# Designing an antibody against the FMN reductase RutF

A proline sits in a surface loop of RutF, an NADH-dependent FMN reductase from Pseudomonadota, its nonpolar ring followed directly by an aspartate and two arginines. What should an antibody offer to such a mixed surface?

Target sequence: MTGPAKPQMASDAFRLGMRRLAGAVCLVTTSENRQDAGLVATAVSSVSAEPPTLLVCVNRSASAWPVIERFGVFCVSVLGHAALPLVGQFSAPDRRDERFSTGSWQRLGGGAPVPEGALAVFDCAVAQIVPWHSHAIILGAVREVTLTEGADVPLLYMDRGFHRLAALPA

Starting antibody Fv, heavy and light variable domains: VH: QVQLVQSGAEVKKPGASVKVSCKASGYTFTDYDMHWVRQAPGQGLEWMGRIIPYSGITKYAPRLQDRVTMTRDTSTSTVYMELSSLRSEDTAVYYCARYLGGPLSGFYWGQGTTVTVSS VL: DVVMTQSPLSLPVTLGQPASISCKSSQSLLFDDGIIWINWFQQRPGQSPRRLIYEASERDSGVPDRFSGSGSGTDFTLKISRVEAEDVGVYYCMQYLQSPYTFGQGTRLEIK

Here is the predicted structure of the unmutated complex.
């Protein structure tokens, strides 16, 4: 009787396949009484325009997860190229206490900090949480949208690297 | 093409100080942290500390904290590492290395600077 | 400080044969982002180090597929499926979950 000969290979193939899926780099932020938390995410999607709804997938081991779950508010900021230092700042474990101490931040009505210069910011209330193993799918009811004029170009992540869009030939 | 170019070899006496420079090019200097790692002859690698060029904030290895100072000059895209009260044990190749932490950034090393401490 | 312990410290290998290097950390390197914060570096004679593996198992750009990393928790392994002459050098694991960042002692790989 052969055991599961492919679990490691299927997981490896899944990771390689997902690397080919380009994603817009977003920052997901929340706050409890000015105790700010956040994470970098590419697993963000529109769900519905009526009512305005997005989703994010969040690793339940992330420090922002219990804050979002407990207080039910978060912001999604679509990042431009100029925000690359911010992505590194949120990705480095030993810079956790410094995440919100550099850069320019504003606060929207839900209290979450948002970076200045983001292409778009969505202020959200949690509508539903669907737990799934290590992660949760969070449906966010969008309460406010802020757009930045003269915005940067979108920051994309694919194949373990950052990219920019190129126009298709005419 | 990211490049980190370090200052030349130094020979120092015990008790002196040394200041090694690392000039960055090919990227936005303030976007990435700069780390310093040293390697004594025939020995392994030892992390010394890092500086965040955007803010100038530093973090040092506790064993070196009393003797190491890291600074930067954003106008020249250069970081500096100064080690004081030199001992023979400080004889090493000193490397600067750019990375931000996390899987999203590349990892680039300077060519190394040999510092020899001898009486 | 997180202690990184490599074995073996010296690894003579016949050309074309596999090689395996172990690294143990004194605490888990899994962070709350789901990432395992360990790198493997190769240092060829007279050169600066070069990253081979990050996140325990991900090959860096330009690294041949004969190099692979595995492990979780506190136990990690670097494998070379078929050693080539250009693989001579010293291999280091490094954690960068928390300061001070720490390296293993190094494993010197030689062709015998």
């Amino acid at each position: 009787m052969t055991g599961p000969a492919k679990p490691q290979m299927a997981s490896d193939a899944f990771r390689l396949g997902m690397r080919r899926l380009a994603g817009a780099v977003c920052l997901v932020t929340t706050s409890e009484n000015r105790q700010d938390a956040g994470l970098v995410a590419t697993a963000v999607s529109s769900v519905s325009a009526e009512p305005p709804t997005l989703l994010v997938c969040v690793n339940r081991s992330a420090s922002a997860w219990p804050v979002i779950e407990r207080f039910g508010v978060f912001c999604v900021s679509v990042l431009g190229h100029a925000a690359l230092p911010l992505v590194g700042q949120f990705s480095a474990p030993d810079r956790r206490d410094e995440r919100f101490s550099t850069g320019s931040w504003q606060r929207l009505g839900g209290g979450a900090p948002v970076p200045e210069g983001a292409l778009a910011v969505f202020d959200c209330a949690v509508a539903q949480i669907v737990p799934w193993h290590s992660h949760a799918i969070i449906l966010g009811a969008v309460r406010e949208v802020t757009l930045t004029e003269g915005a940067d170009v979108p920051l994309l992540y694919m194949d373990r690297g950052f990219h920019r869009l190129a126009a298709l030939p005419a | 093409q990211v490049q980190l170019v370090q200052s030349g070899a130094e020979v120092k006496k015990p008790g002196a100080s040394v200041k090694v420079s690392c000039k960055a090019s090919g990227y936005t200097f303030t976007d990435y942290d700069m780390h310093w790692v040293r390697q004594a002859p025939g020995q392994g690698l030892e992390w010394m500390g890092r500086i965040i060029p955007y803010s100038g904030i530093t973090k040092y290895a506790p064993r070196l904290q009393d003797r190491v100072t890291m600074t930067r000059d954003t106008s020249t895209s250069t970081v500096y590492m100064e080690l004081s009260s030199l001992r023979s044990e400080d004889t090493a190749v000193y490397y600067c290395a750019r990375y931000l932490g996390g899987p999203l950034s590349g990892f680039y090393w300077g060519q190394g600077t040999t510092v020899t401490v001898s009486s | 400080d997180v202690v990184m312990t490599q074995s073996p410290l010296s690894l003579p290998v016949t050309l074309g044969q596999p090689a395996s290097i172990s690294c143990k950390s004194s605490q888990s390197l899994l962070f709350d982002d789901g990432i395992i914060w360990i790198n493997w570096f190769q240092q060829r004679p007279g050169q600066s180090p070069r990253r081979l593996i990050y996140e325990a198992s991900e090959r860096d750009s330009g690294v041949p597929d004969r190099f692979s990393g595995s492990g979780s928790g506190t136990d990690f392994t670097l494998k070379i499926s078929r050693v080539e002459a250009e693989d001579v050098g010293v291999y280091y694991c490094m954690q960068y979950l928390q300061s001070p960042y720490t390296f293993g002692q190094g494993t010197r790989l030689e062709i015998k």

Every structure and every shift in binding here comes from computation, not measurement. Antibody residues carry H: for the heavy chain or L: for the light chain, and target residues have no prefix. Numbering runs sequentially along each chain and follows no antibody scheme. Each trial is compared with the parent sequence, the best design up to that point.

## Trial 1: L:Phe31Ser

Tighter or looser binding after L:Phe31Ser?

Prediction: Looser. In the parent sequence, this CDR-L1 phenylalanine rests against the target's Pro93 and Arg96. Serine is small and polar, so it plausibly leaves that surface uncovered. The variant cannot be placed reliably on the target, however, and its new contacts are unknown.

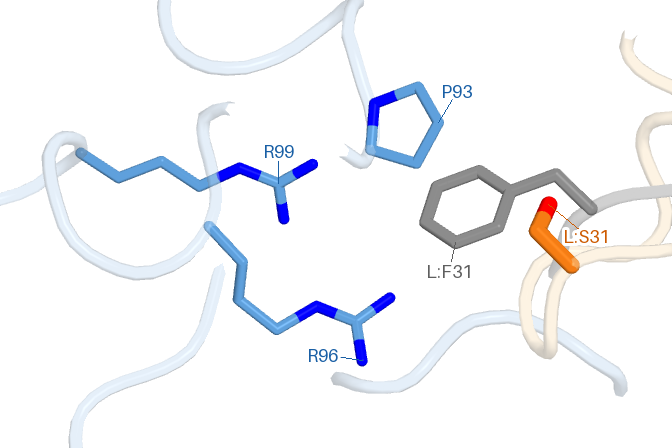
L:Phe31Ser is shown with the old side chain in gray, the new one in orange, and target residues Pro93, Arg96 and Arg99 in blue. Each close-up shows one of several predicted models, with close polar atoms joined by dashes; the text counts only contacts that most of the models share.

## Trial 2: L:Phe31Pro and L:Ser99Arg

Do L:Phe31Pro and L:Ser99Arg together leave binding intact?

Prediction: Yes, essentially untouched. The proline makes no lasting target contact, while the CDR-L3 arginine forms a salt bridge and a backbone hydrogen bond with Asp94, which serine only grazes. Elsewhere, L:Glu55 pairs with Arg160, L:Asp32 lets go of Ala62, and H:Lys59 loses its bond to Asp94. The gains may offset the missing ring, but neither change is tested alone. The parent sequence stays.

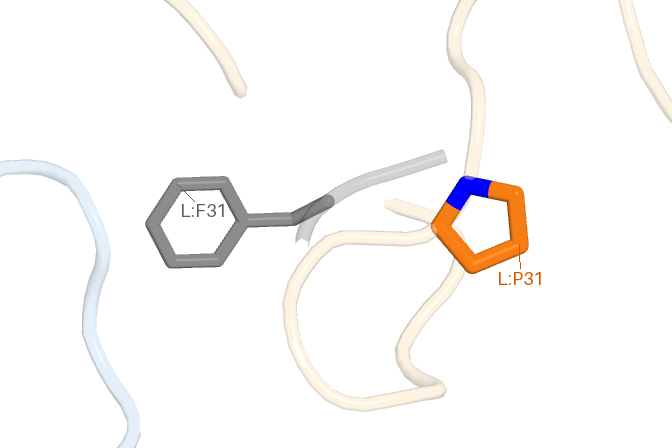
L:Phe31Pro is shown with the old binder laid onto the new pose and no target residue near enough to draw.

## Trial 3: H:Gly102Val

What does H:Gly102Val do to binding?

Prediction: It strengthens binding. Glycine in this CDR-H3 position hardly reaches Ser91, whereas valine settles against it. Nearby, H:Leu100 picks up Leu84 and H:Leu104 trades Phe162 for Arg160, while H:Lys59 gains a salt bridge with Glu98. Giving a flexible glycine position a side chain may both fill space and steady the loop. The change is carried forward.

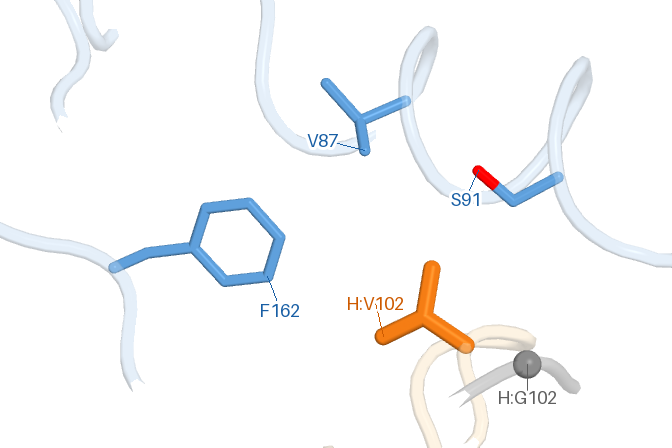
H:Gly102Val is shown beside target residues Val87, Ser91 and Phe162.

## Trial 4: L:Gln98His

What happens to binding in the L:Gln98His variant?

Prediction: It likely goes down. The CDR-L3 glutamine only brushes Asp94, and histidine finds no stable partner. Next door, though, L:Ser99 loses its hydrogen bond to Asp94, suggesting that a residue with little contact of its own can matter by positioning a neighbour. Glutamine stays.

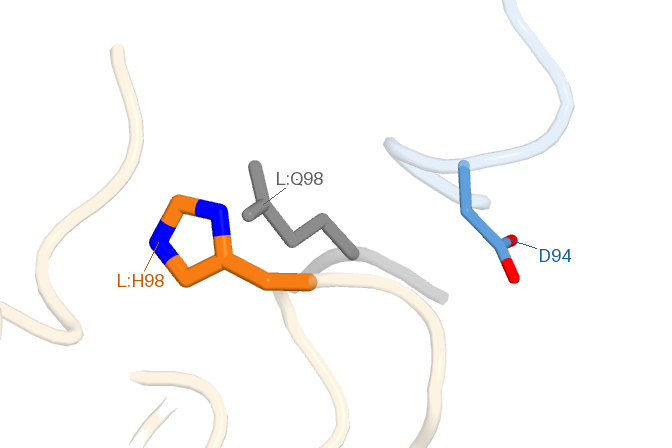
L:Gln98His is shown with the target's Asp94.

## Trial 5: L:Asp32Val

Tighter or looser binding after L:Asp32Val?

Prediction: Looser. This CDR-L1 aspartate lies against Ser61 and Ala62 and hydrogen-bonds to them through its backbone. Valine has the same backbone atoms, but its branched, nonpolar side chain may disfavor the loop shape that presents them. No dependable structure of the variant is available to check that idea, and the change is dropped.

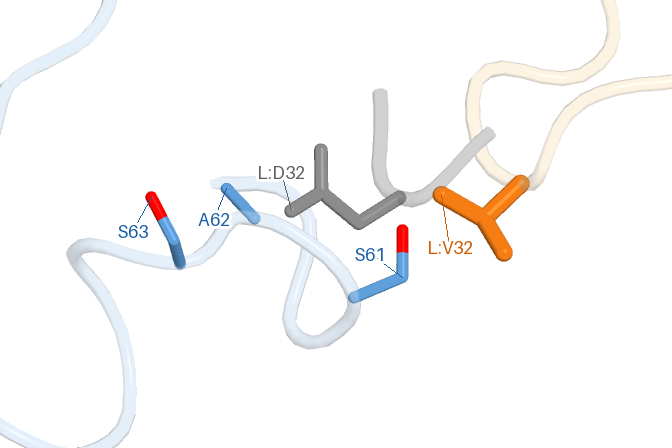
L:Asp32Val is shown near target residues Ser61, Ala62 and Ser63.

## Trial 6: L:Tyr54Asp

Does L:Tyr54Asp leave binding intact?

Prediction: Yes, much as it is. The framework tyrosine hydrogen-bonds to Arg160, while the shorter aspartate holds no consistent contact despite its complementary charge. That hydrogen bond seems dispensable here, but with nothing gained, the parent sequence stands.

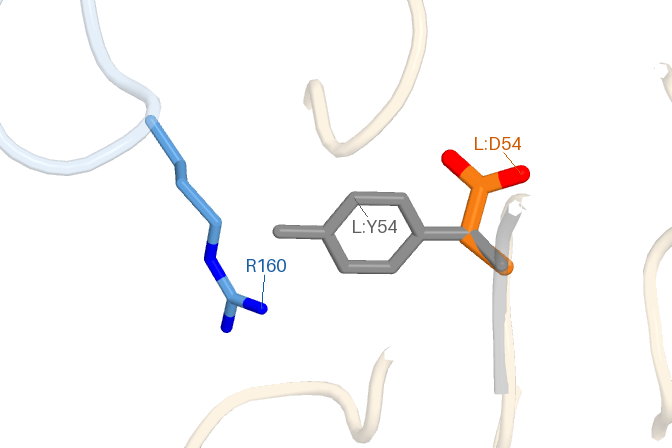
L:Tyr54Asp is shown with the target's Arg160.

## Trial 7: H:Ile52Glu

What does H:Ile52Glu do to binding?

Prediction: Nothing notable; binding holds steady. The CDR-H2 isoleucine leans on Arg95, and glutamate keeps that contact while adding a salt bridge. Around it, H:Arg50 gains contacts with Asp94 and Arg95, but H:Lys59 loses its links to Asp94 and Glu98. The charged network appears to rearrange without net benefit, so isoleucine remains.

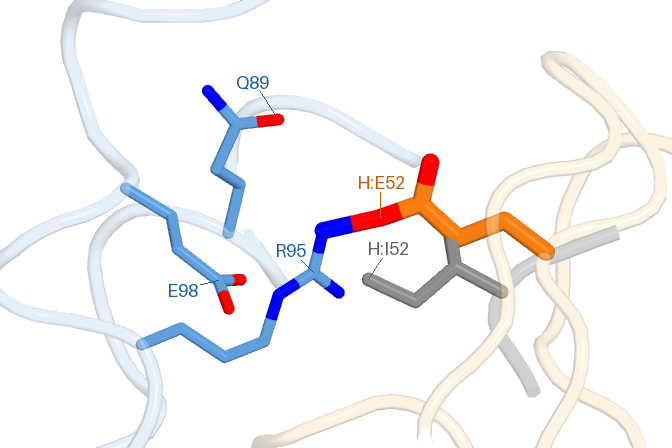
H:Ile52Glu is shown among target residues Gln89, Arg95 and Glu98.

## Trial 8: L:Phe31Leu

What happens to binding in the L:Phe31Leu variant?

Prediction: It likely goes down. Leucine keeps the hydrophobic character of the phenylalanine that covers Pro93, yet yields no trustworthy bound arrangement. Flat aromatic rings often stack well on proline, which could explain why both leucine and serine fall short as lone replacements. Phenylalanine is retained.

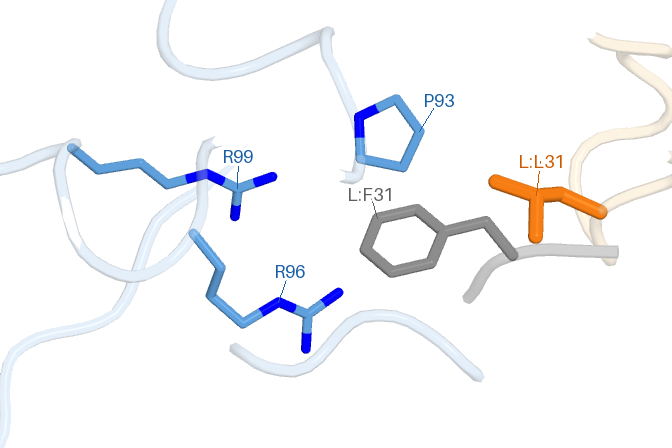
L:Phe31Leu is shown beside target residues Pro93, Arg96 and Arg99.

## Trial 9: H:Ile52Asp

Tighter or looser binding after H:Ile52Asp?

Prediction: Neither, really. Aspartate exchanges isoleucine's packing against Arg95 for a salt bridge, and H:Arg50 and H:Lys59 shift just as they do with glutamate. Charged groups must shed water to pair, which may be another reason neither acid comes out ahead. The parent sequence is unchanged.

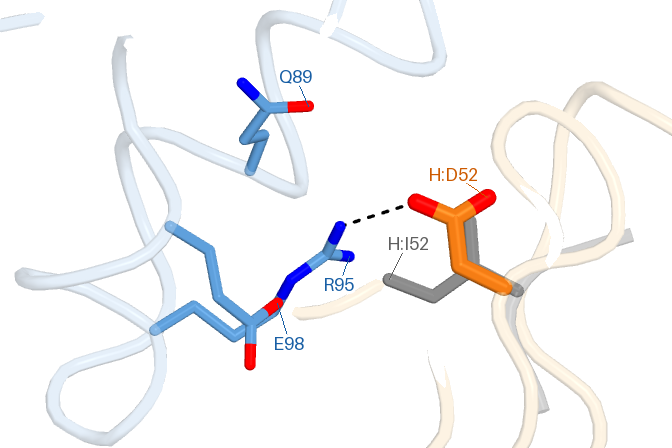
H:Ile52Asp is shown with target residues Gln89, Arg95 and Glu98.

## Trial 10: L:Leu97Asp and L:Gln98Gly

Do L:Leu97Asp and L:Gln98Gly together leave binding intact?

Prediction: No, they impair it severely. In the parent sequence, the leucine nestles against Pro93 and the glutamine skims Asp94; the variant's placement is too uncertain to read. Aspartate would bring negative charge to a nonpolar contact close to Asp94, and glycine may slacken CDR-L3. Either or both could be responsible, and neither is kept.

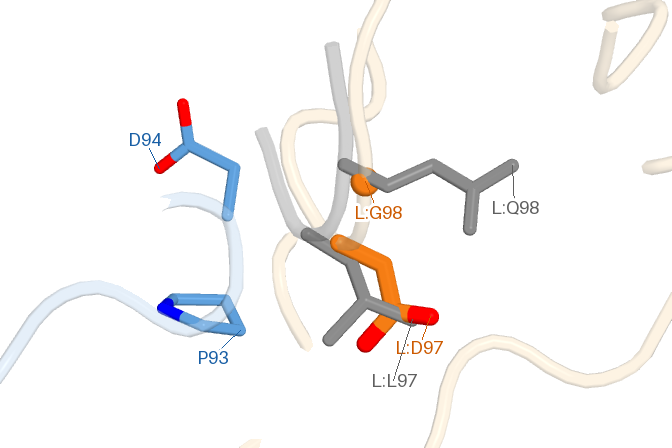
L:Leu97Asp and L:Gln98Gly are shown near target residues Pro93 and Asp94.

## Trial 11: H:Tyr54Val and L:Tyr96Asn

What do H:Tyr54Val and L:Tyr96Asn do to binding?

Prediction: They strengthen it. In CDR-H2, valine meets Pro85 as the tyrosine does, and in CDR-L3, asparagine remains on the fringe of Pro93. These contacts do not explain the gain, and neither change can be credited separately. Both enter the parent sequence.

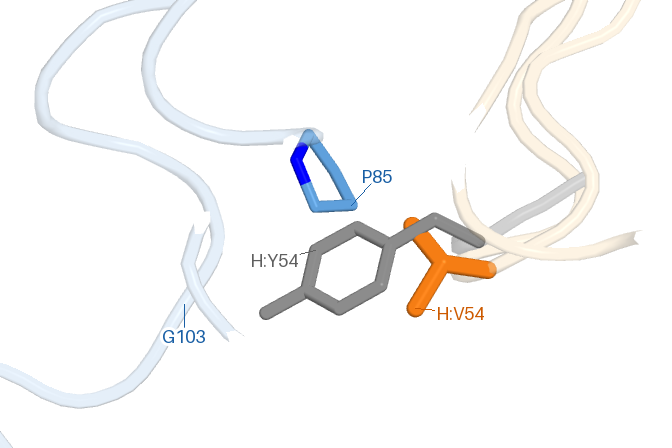
H:Tyr54Val is shown with target residues Pro85 and Gly103.

## Trial 12: L:Arg59Lys

What happens to binding in the L:Arg59Lys variant?

Prediction: It likely stays put. The CDR-L2 arginine uses its backbone to hydrogen-bond with Arg160, and with lysine only a glancing contact remains. The charge is conserved, and the bond apparently contributes little. The parent sequence keeps arginine.

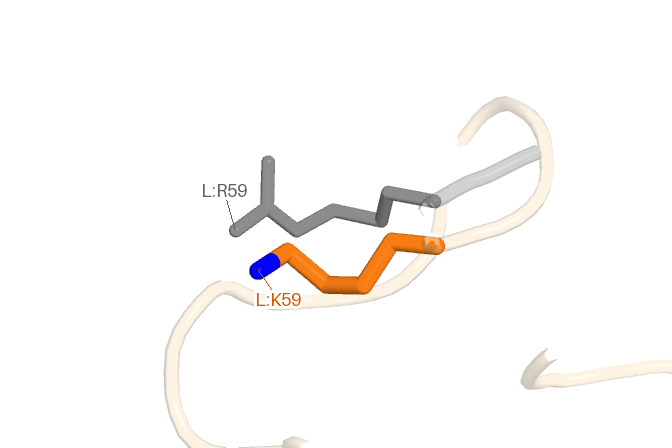
L:Arg59Lys is shown with no target residue close enough to draw.

## Trial 13: H:Leu104Ser

Tighter or looser binding after H:Leu104Ser?

Prediction: Much tighter. The CDR-H3 leucine presses against Tyr157 and Arg160. Serine stays in contact with Arg160 and adds hydrogen bonds to its backbone and to Tyr157, although H:Gly101 loses a backbone bond with Ala92. A small hydroxyl probably satisfies polar groups that leucine can only cover. This variant becomes the parent sequence.

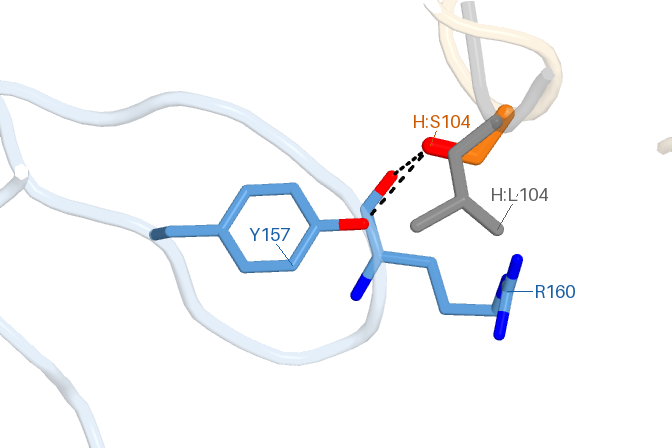
H:Leu104Ser is shown beside target residues Tyr157 and Arg160.

## Trial 14: H:Gly101Asp

Does H:Gly101Asp leave binding intact?

Prediction: No, it impairs binding. This CDR-H3 glycine lightly touches Gly88, Ser91 and Ala92. Aspartate sits against Ala92 and forms a salt bridge with Arg95, but also approaches the negative Asp94. Meanwhile, L:Glu58 replaces L:Glu55 as the partner of Arg160. Repulsion or crowding may outweigh the new ion pair, and glycine is kept.

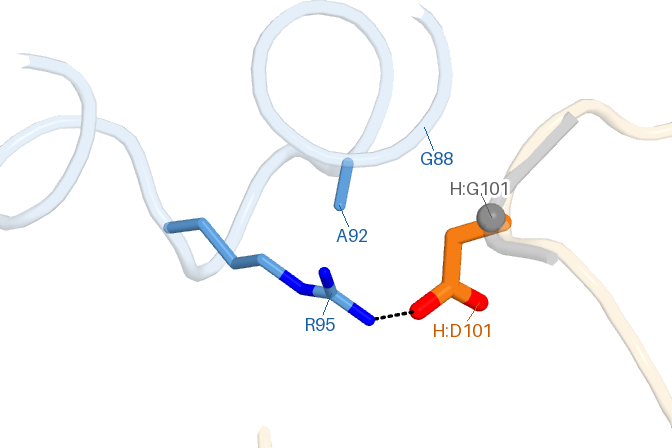
H:Gly101Asp is shown among target residues Gly88, Ala92 and Arg95.

## Trial 15: H:Gly101Tyr and H:Val102Phe

What do H:Gly101Tyr and H:Val102Phe do to binding?

Prediction: They weaken it greatly. Tyrosine lies against Ala92 and Arg95, while phenylalanine keeps the contact that valine now makes with Phe162 and also reaches Ser91. However, H:Ser104 loses its hydrogen bond to Tyr157. The added bulk may displace CDR-H3, though the share of each ring is unknown. The pair is set aside.

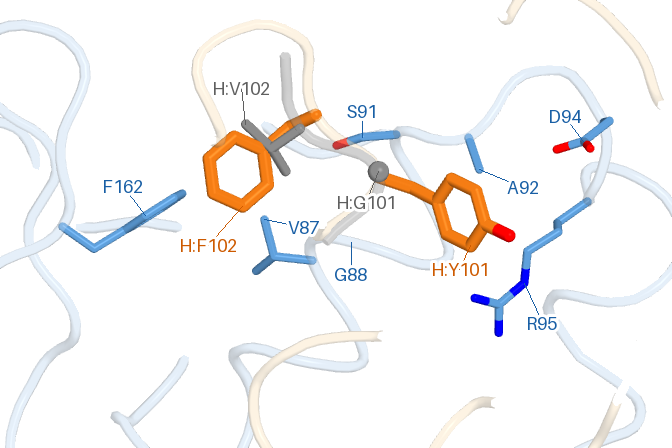
H:Gly101Tyr and H:Val102Phe are shown with target residues including Ser91, Ala92, Arg95 and Phe162.

## Trial 16: H:Val102Asp

What happens to binding in the H:Val102Asp variant?

Prediction: It likely stays about level. Aspartate gives up valine's packing against Phe162, only skirting that residue, Val87 and Ser91. H:Leu100 takes up Val87 and Phe162, and H:Gly101 regains its bond with Ala92, while H:Val54 leaves Pro85 and L:Glu55 leaves Arg160. The neighbours seem able to compensate, so a hydrophobic side chain is apparently optional here. Valine stays.

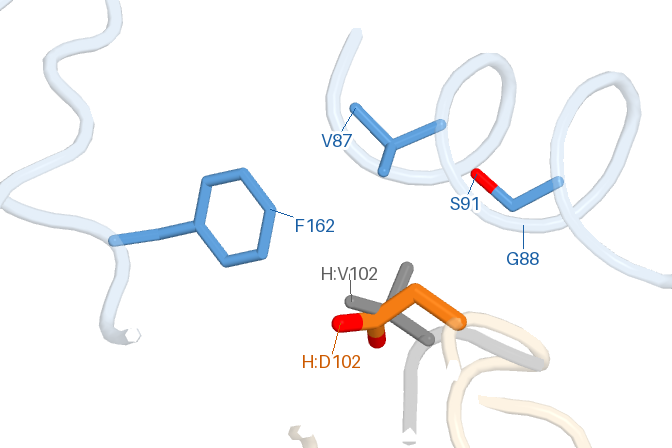
H:Val102Asp is shown near target residues Val87, Gly88, Ser91 and Phe162.

## Trial 17: H:Asp33Trp

Tighter or looser binding after H:Asp33Trp?

Prediction: Looser. The CDR-H1 aspartate forms a salt bridge with Arg95. Tryptophan spreads across Gly88, Gln89, Ala92 and Arg95 but cannot balance the arginine's charge. The ion pair appears to be worth more than the broader contact, and aspartate is retained.

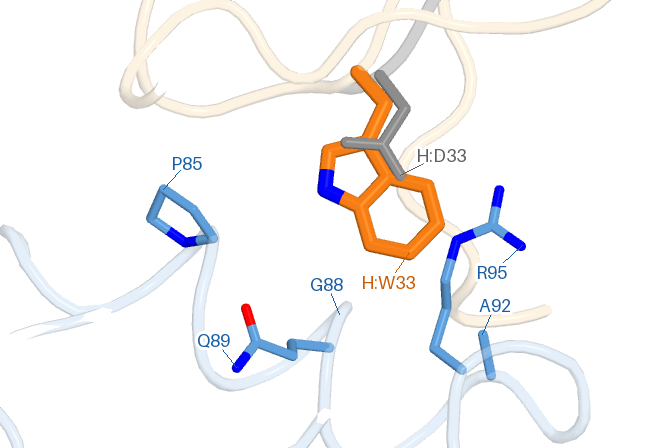
H:Asp33Trp is shown with target residues Pro85, Gly88, Gln89, Ala92 and Arg95.

## The design with H:Tyr54Val, H:Gly102Val, H:Leu104Ser and L:Tyr96Asn

The best design overall is the one from trial 13. It is predicted to bind far better than the starting antibody, and its interface is modelled with confidence.

Final sequence: VH: QVQLVQSGAEVKKPGASVKVSCKASGYTFTDYDMHWVRQAPGQGLEWMGRIIPVSGITKYAPRLQDRVTMTRDTSTSTVYMELSSLRSEDTAVYYCARYLGVPSSGFYWGQGTTVTVSS VL: DVVMTQSPLSLPVTLGQPASISCKSSQSLLFDDGIIWINWFQQRPGQSPRRLIYEASERDSGVPDRFSGSGSGTDFTLKISRVEAEDVGVYYCMQNLQSPYTFGQGTRLEIK

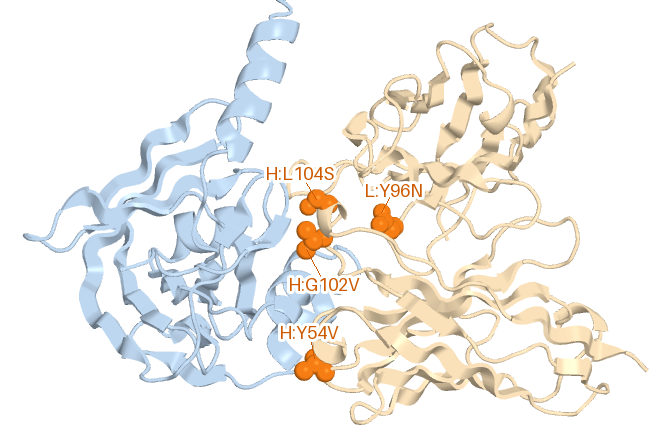
The whole final complex is shown with the target in pale blue, the binder in pale orange, and side chains that differ from the start as orange spheres.

So what does RutF want from a binder? Around Pro93, the predictions favor nonpolar cover from an aromatic L:Phe31, alongside L:Trp37 and L:Leu97, although the tryptophan is never varied and the leucine only in a pair. They also favor L:Asp32 beside Ser61 and Ala62, an acidic H:Asp33 opposite Arg95, and L:Gln98, which may help L:Ser99 reach Asp94.

In CDR-H3, the largest predicted gain comes from the small, hydrogen-bonding H:Ser104 at Tyr157 and Arg160. Glycine is preferred at H:101, and a modest side chain at H:102, where valine and aspartate fare alike. H:Val54 and L:Asn96 are supported only as a pair.

The predictions argue against simply removing the ring over Pro93, placing an acid at H:101 near Asp94, crowding H:101 and H:102 with aromatics together, or trading the charge of H:Asp33 for bulk. Extra salt bridges from H:52 bring no expected gain, so a new contact is best judged together with whatever it displaces.